Engineer: The target is an Arm DNA-binding domain-containing protein from Bacteroidaceae.

Target sequence: MKTNRSTFSILFYPNTSKIKKSGACPIVGRITVDGKNTTFSTGLEIMPDDWDNQTGTAKGQSKESVTINKQIEKLRNEISSHYNNMVQ

Starting nanobody, numbered sequentially along the chain: QVQLQESGGGLEQAGDSLRLSCAASGLTLGLPVAGWFRQAPGKEREFVAYIDLDDGSTYYTNSVKGRFTISRDNAKNTVYLQMNSLKPEDTAVYYCARGYPLGDLRRELSYKYWGQGTQVTVSS

Every structure and binding effect here is computed rather than measured.

If S110D is made in the binder's CDR3, would you call the result a stronger or weaker binder?

Analyst: Stronger, by prediction, so it becomes the template, the design that later mutants build on. Serine and aspartate both hydrogen-bond through their backbone to H82 on the target's helix. Elsewhere, binder Y113 gains a hydrogen bond to target E78, while binder Y100 loses touch with H82. The aspartate may help by settling the loop.

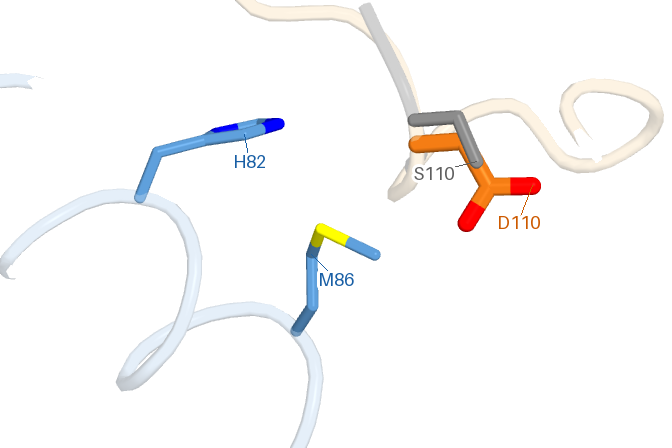
S110D beside target H82 and M86, with the old side chain gray, the new one orange and target residues blue. These views use one predicted model apiece and draw its polar contacts as dashes; only those that persist from model to model count as bonds in the text.

Engineer: Does L102I, also in CDR3, make the association less stable?

Analyst: No, predicted stability is about the same. Both isomers nestle against the target's hydrophobic I31, Y83 and M86, and binder Y100 regains contact with target H82. The template keeps leucine.

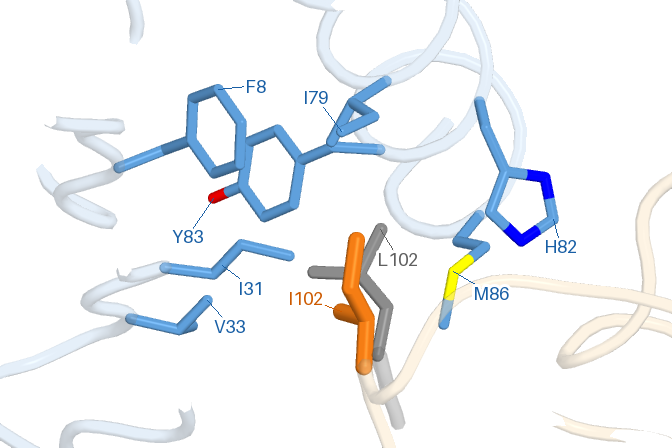
L102I among target I31, Y83, M86 and their neighbours.

Engineer: Is binding preserved in the Y100W mutant?

Analyst: Preserved and improved, the prediction says. This CDR3 tyrosine lies against target L75 and I79 and hydrogen-bonds to E78. Tryptophan gives up that bond, as does binder Y113, but rests against L75, E78, I79 and H82. Broader coverage of the helix probably outweighs the lost polar contacts. W100 joins D110 in the template.

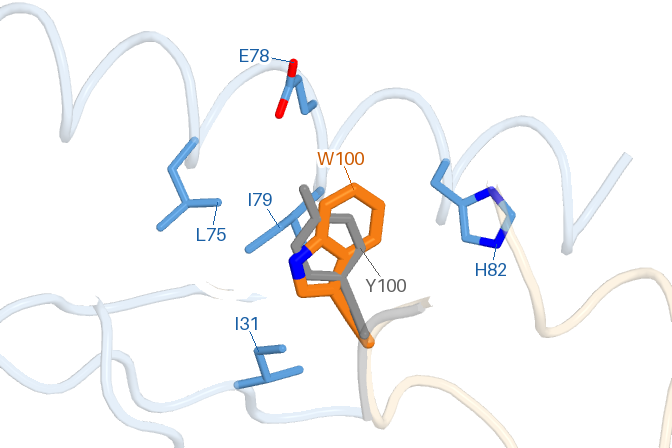
Y100W with target L75, E78, I79 and H82.

Engineer: Describe how the D54N mutant binds compared with the template.

Analyst: It is predicted to bind far more weakly. The CDR2 aspartate hydrogen-bonds to the backbone of S41 on a target strand. Asparagine bonds to the backbone of T39 instead, and binder L29 loses contact with target L44. The two side chains are nearly the same size, so the charged carboxylate, a good acceptor for a backbone NH, is probably what matters.

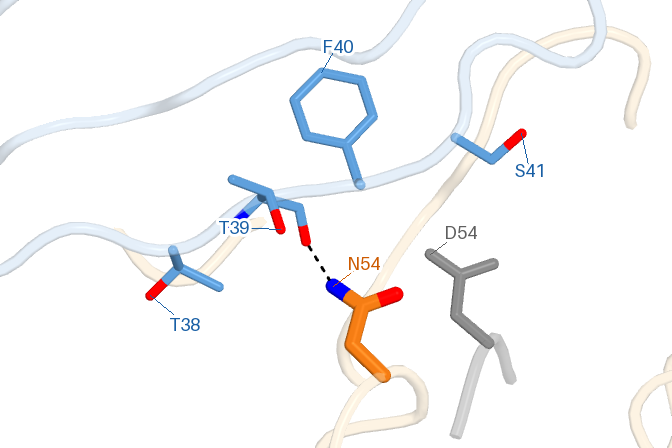
D54N beside target T39, F40 and S41.

Engineer: Tell me plainly whether W100F helps or harms binding.

Analyst: It harms predicted binding. Phenylalanine reaches the same target residues, L75, E78, I79 and H82, so the list of partners doesn't explain the drop. Since tyrosine also trails tryptophan, I infer that the larger double ring covers this face of the helix more fully.

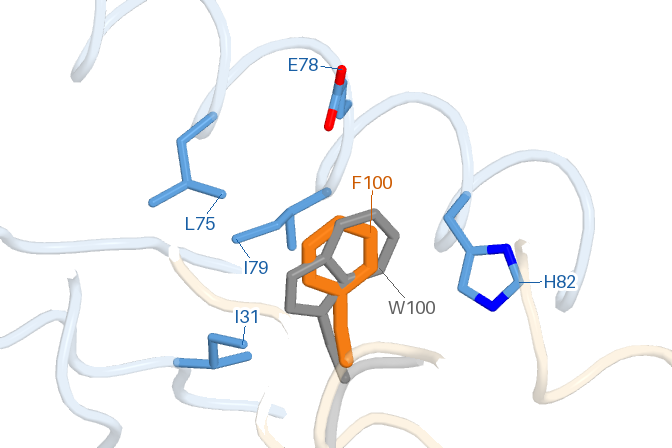
W100F with target L75, E78, I79 and H82.

Engineer: I need a binder at least as good as the template. Does the Y111V mutant clear that bar?

Analyst: No, it is predicted to fall far short. This CDR3 tyrosine only grazes target H82, yet with valine the binder has no reliable modelled placement on the target. So faint a contact hardly accounts for that. The ring may support the shape of CDR3 in a way a small branched side chain cannot.

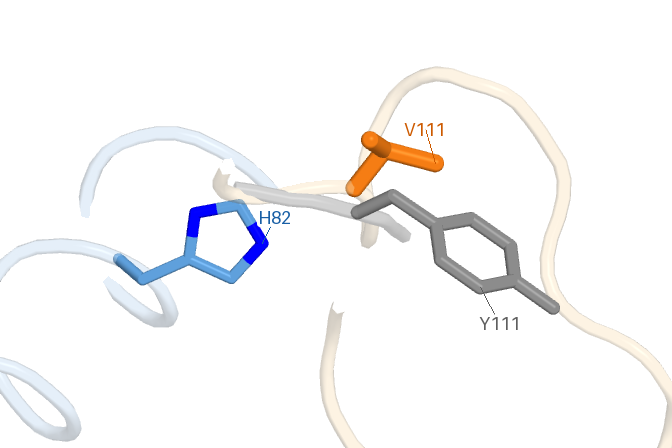
Y111V laid onto the template's pose, next to target H82.

Engineer: With Y111W at that position, is the binder stronger or weaker?

Analyst: Weaker, in the prediction. Tryptophan skims target H82 much as tyrosine does, but its neighbours shift. Binder D110 picks up target M86 and binder Y113 bonds to target E78, while the binder's W100 loses target L75 and its P101 and L102 both lose target I31. The bulkier ring may nudge the loop off its hydrophobic contacts.

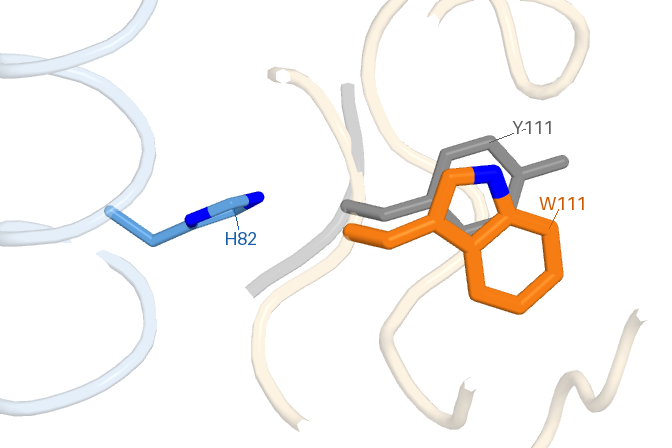
Y111W next to target H82.

Engineer: Does R107Y in CDR3 make the association less stable?

Analyst: No, computed stability is about the same. Arginine just brushes target M86, and tyrosine makes no lasting contact with the target. Trading a positive charge for a ring to so little effect suggests a peripheral position. The template keeps arginine.

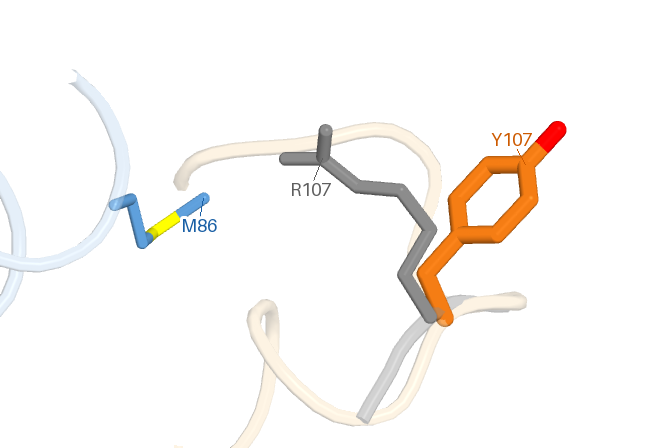
R107Y near target M86.

Engineer: Is binding preserved in the Y113I mutant?

Analyst: No, predicted binding is greatly reduced. In this template the CDR3 tyrosine makes only glancing contact with target E78. Isoleucine has no persistent target contact, and neighbouring binder K112 comes away from target H82. Tyrosine may be bracing the base of the loop and so positioning its neighbours.

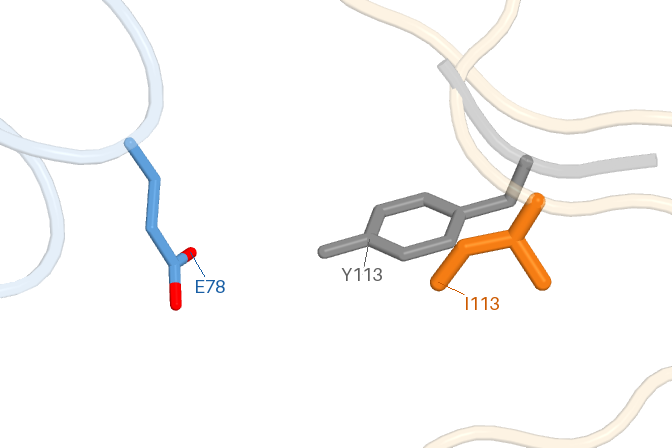
Y113I near target E78.

Engineer: How does the G30E mutant, in CDR1, bind compared with the template?

Analyst: It is expected to bind much as the template does. Glycine lightly touches target F40, S41, T42 and L75, whereas glutamate settles against the target's loop residues T42 and G43. Binder L29 trades target L44 for K74 and E78, and binder W100 loses target L75. The gains and losses seem to cancel, and glycine stays.

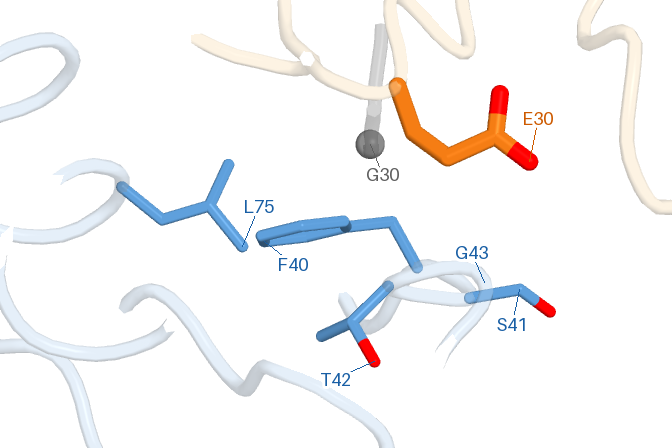
G30E with target F40, S41, T42, G43 and L75.

Engineer: Plainly, does Y113L help or harm?

Analyst: It harms predicted binding severely. Tyrosine's light touch on target E78 gives way to a complex with no dependable modelled arrangement. Leucine and isoleucine both fare badly, so hydrophobic character alone seems insufficient. These mutants don't tell us whether the ring, the hydroxyl or both are needed.

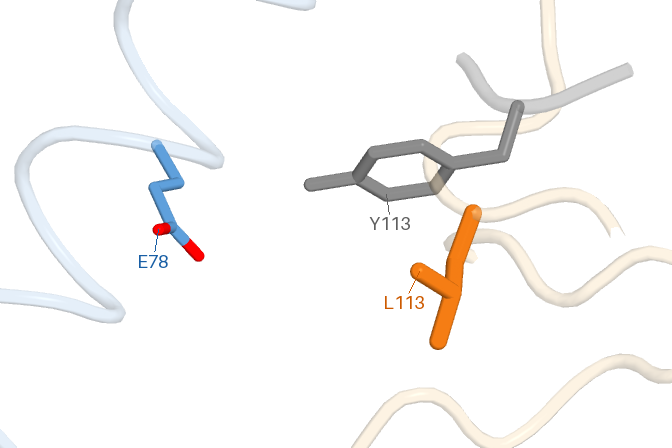
Y113L near target E78.

Engineer: Is the D54Y mutant at least as good as the template?

Analyst: No, the prediction has it falling short. Tyrosine lies along target T39, F40 and S41, but the aspartate's hydrogen bond to the S41 backbone is gone. Added surface contact apparently fails to repay the loss of that polar anchor.

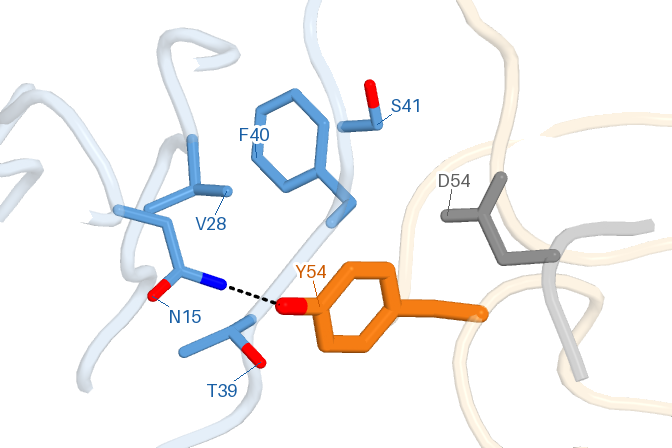
D54Y alongside target T39, F40 and S41.

Engineer: Would D54F give a stronger or weaker binder?

Analyst: A far weaker one, as modelled. Phenylalanine leans only on target S41 and has no side-chain group that could replace the hydrogen bond. Tyrosine's wider contact with the strand may be why it suffers less. Asparagine, tyrosine and phenylalanine all lose both the charge and the S41 bond, so the template keeps aspartate.

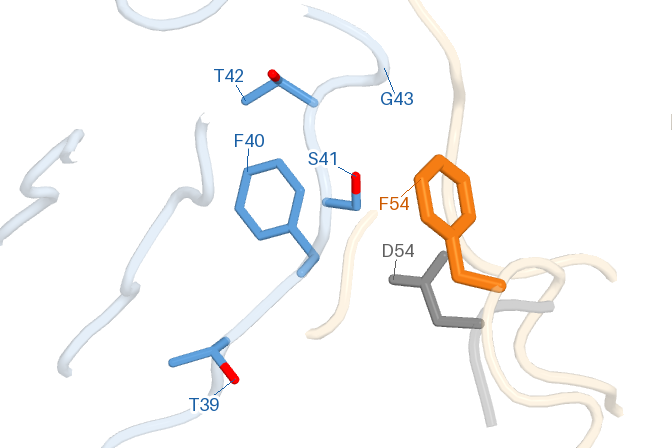
D54F alongside target T39, F40 and S41.

Engineer: Does K112Q in CDR3 make the association less stable?

Analyst: Yes, it is predicted to become much less stable. Glutamine sits against target H82 just as lysine does, but binder W100 loses contact with target E78. That is a small change for so large a drop. Lysine's positive charge might complement the acidic E78 or the binder's own D110, though the contacts don't establish either.

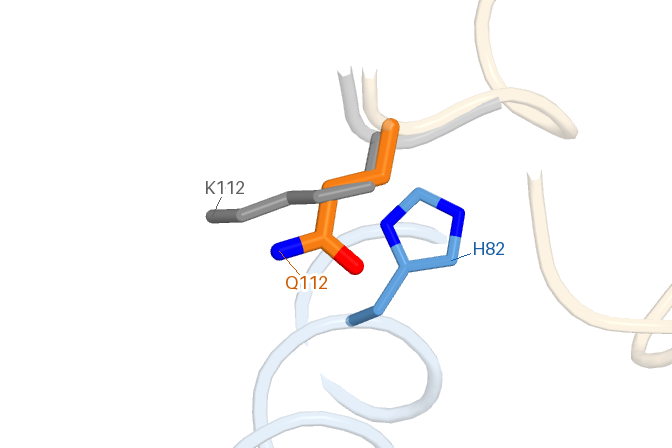
K112Q against target H82.

Engineer: Is binding preserved in the Y111F mutant?

Analyst: Yes, essentially preserved in the prediction. Phenylalanine grazes target H82 as tyrosine does, so the hydroxyl looks dispensable. Taken with valine and tryptophan, this suggests the position suits a single aromatic ring. The template keeps tyrosine.

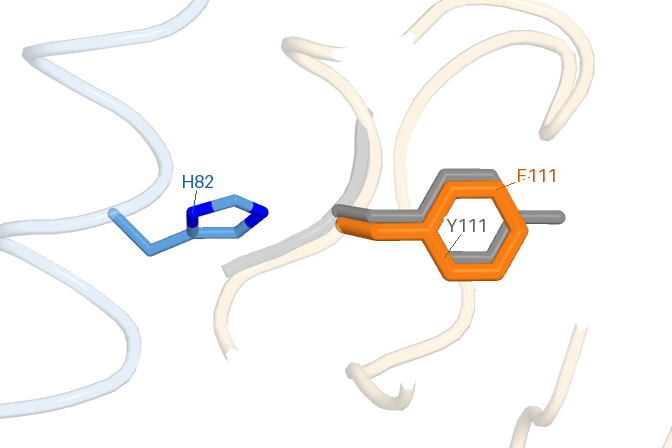
Y111F next to target H82.

Engineer: Describe how L102I binds when made on the present template, which carries W100.

Analyst: It is predicted to bind more tightly, and I102 enters the template. Here leucine contacts target F8, I31, I79, Y83 and M86. Isoleucine keeps just I31 and M86, and binder W100 loses target L75, so the contacts don't explain the gain. The same mutation is neutral alongside Y100, which suggests that the more rigid, beta-branched isoleucine fits better with tryptophan nearby.

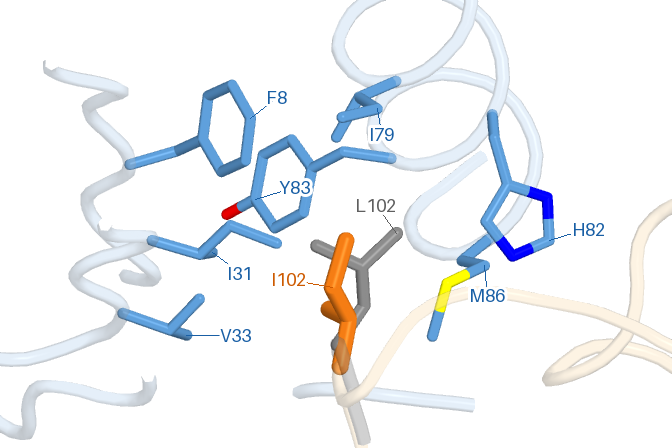
L102I among target F8, I31, I79, Y83 and M86.

Engineer: Does D110E help or harm binding?

Analyst: It harms it, by prediction. In this template, aspartate makes its backbone hydrogen bond to target H82 and also rests against M86. Glutamate keeps the bond but loses M86. Binder L109 gains a backbone bond to H82, while binder W100 loses target F40. The charge is unchanged, so the extra length probably fits less well.

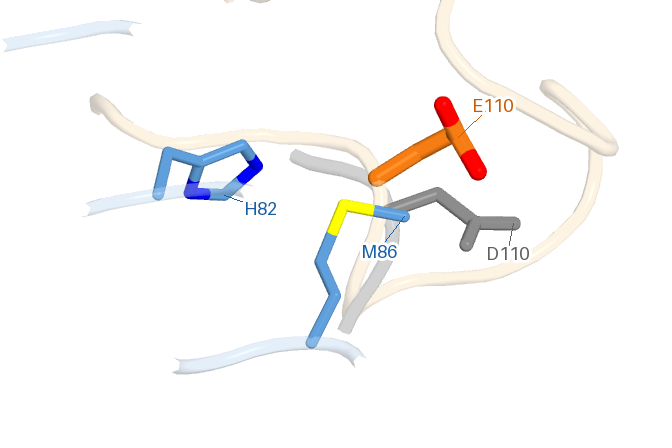
D110E beside target H82 and M86.

Engineer: Does the L109I mutant clear the bar set by the template?

Analyst: Yes, it is predicted to match it. This CDR3 leucine only skirts target H82 and M86, while isoleucine makes firmer contact with M86. That brings no evident advantage, so either isomer seems acceptable, and the template keeps leucine.

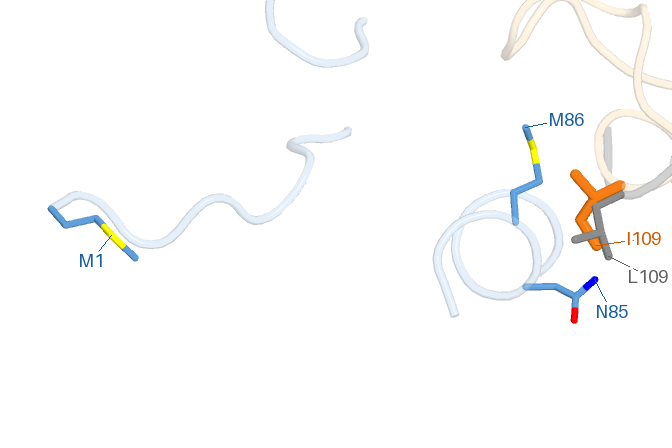
L109I near target N85 and M86.

Engineer: If D110S restores the starting serine, is the binder stronger or weaker?

Analyst: Weaker, the prediction says. Serine retains the backbone bond to target H82 but loses M86. Binder G30 also loses its backbone-to-backbone hydrogen bond with target T42, and binder W100 loses target F40. Serine and glutamate both trail aspartate, so its length and charge together may help seat the whole binder.

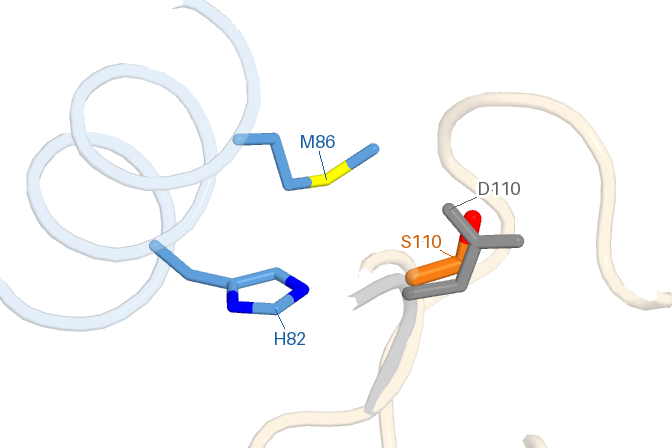
D110S beside target H82 and M86.

Engineer: Which design is best overall?

Analyst: The one combining S110D, Y100W and L102I. It is predicted to bind far better than the starting nanobody, and its interface is modelled with confidence.

Final sequence: QVQLQESGGGLEQAGDSLRLSCAASGLTLGLPVAGWFRQAPGKEREFVAYIDLDDGSTYYTNSVKGRFTISRDNAKNTVYLQMNSLKPEDTAVYYCARGWPIGDLRRELDYKYWGQGTQVTVSS

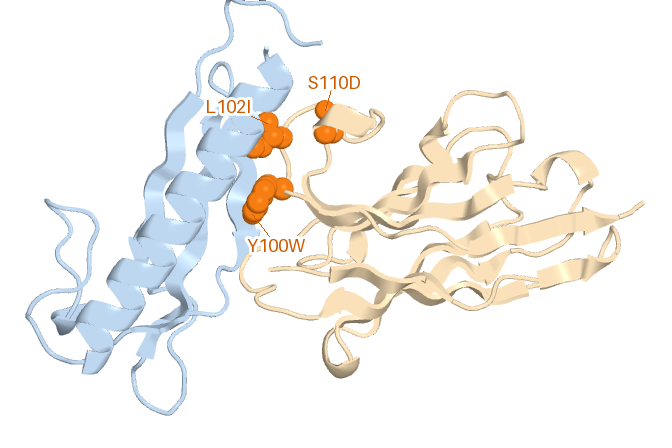
The final complex, with the target pale blue, the binder pale orange and the side chains that differ from the start as orange spheres.

Engineer: What does this target want from a binder?

Analyst: The predictions favor a hydrophobic CDR3 stretch lying between the target's helix and strands. That means a large aromatic at binder position 100, with tryptophan covering target F40, E78, I79 and H82. Binder P101 meets target I31 and T38, and isoleucine at 102 meets target I31 and M86 when paired with that tryptophan. In CDR1, the binder's L29, G30 and P32 contact target G43, T42 and F40 respectively.

They also favor aspartate at binder 54 to bond with the target's S41 backbone, aspartate at 110 by target H82 and M86, and lysine at 112 against target H82. Binder 111 suits tyrosine or phenylalanine and 113 suits tyrosine, although both have little direct contact with the target. Binder positions 30, 107 and 109 tolerate the substitutions tried.

The changes to avoid, on these predictions, are removing the charge at 54 or 112, shrinking the ring at 100, lengthening or neutralizing the side chain at 110, enlarging the ring at 111, and putting aliphatic side chains at 111 or 113.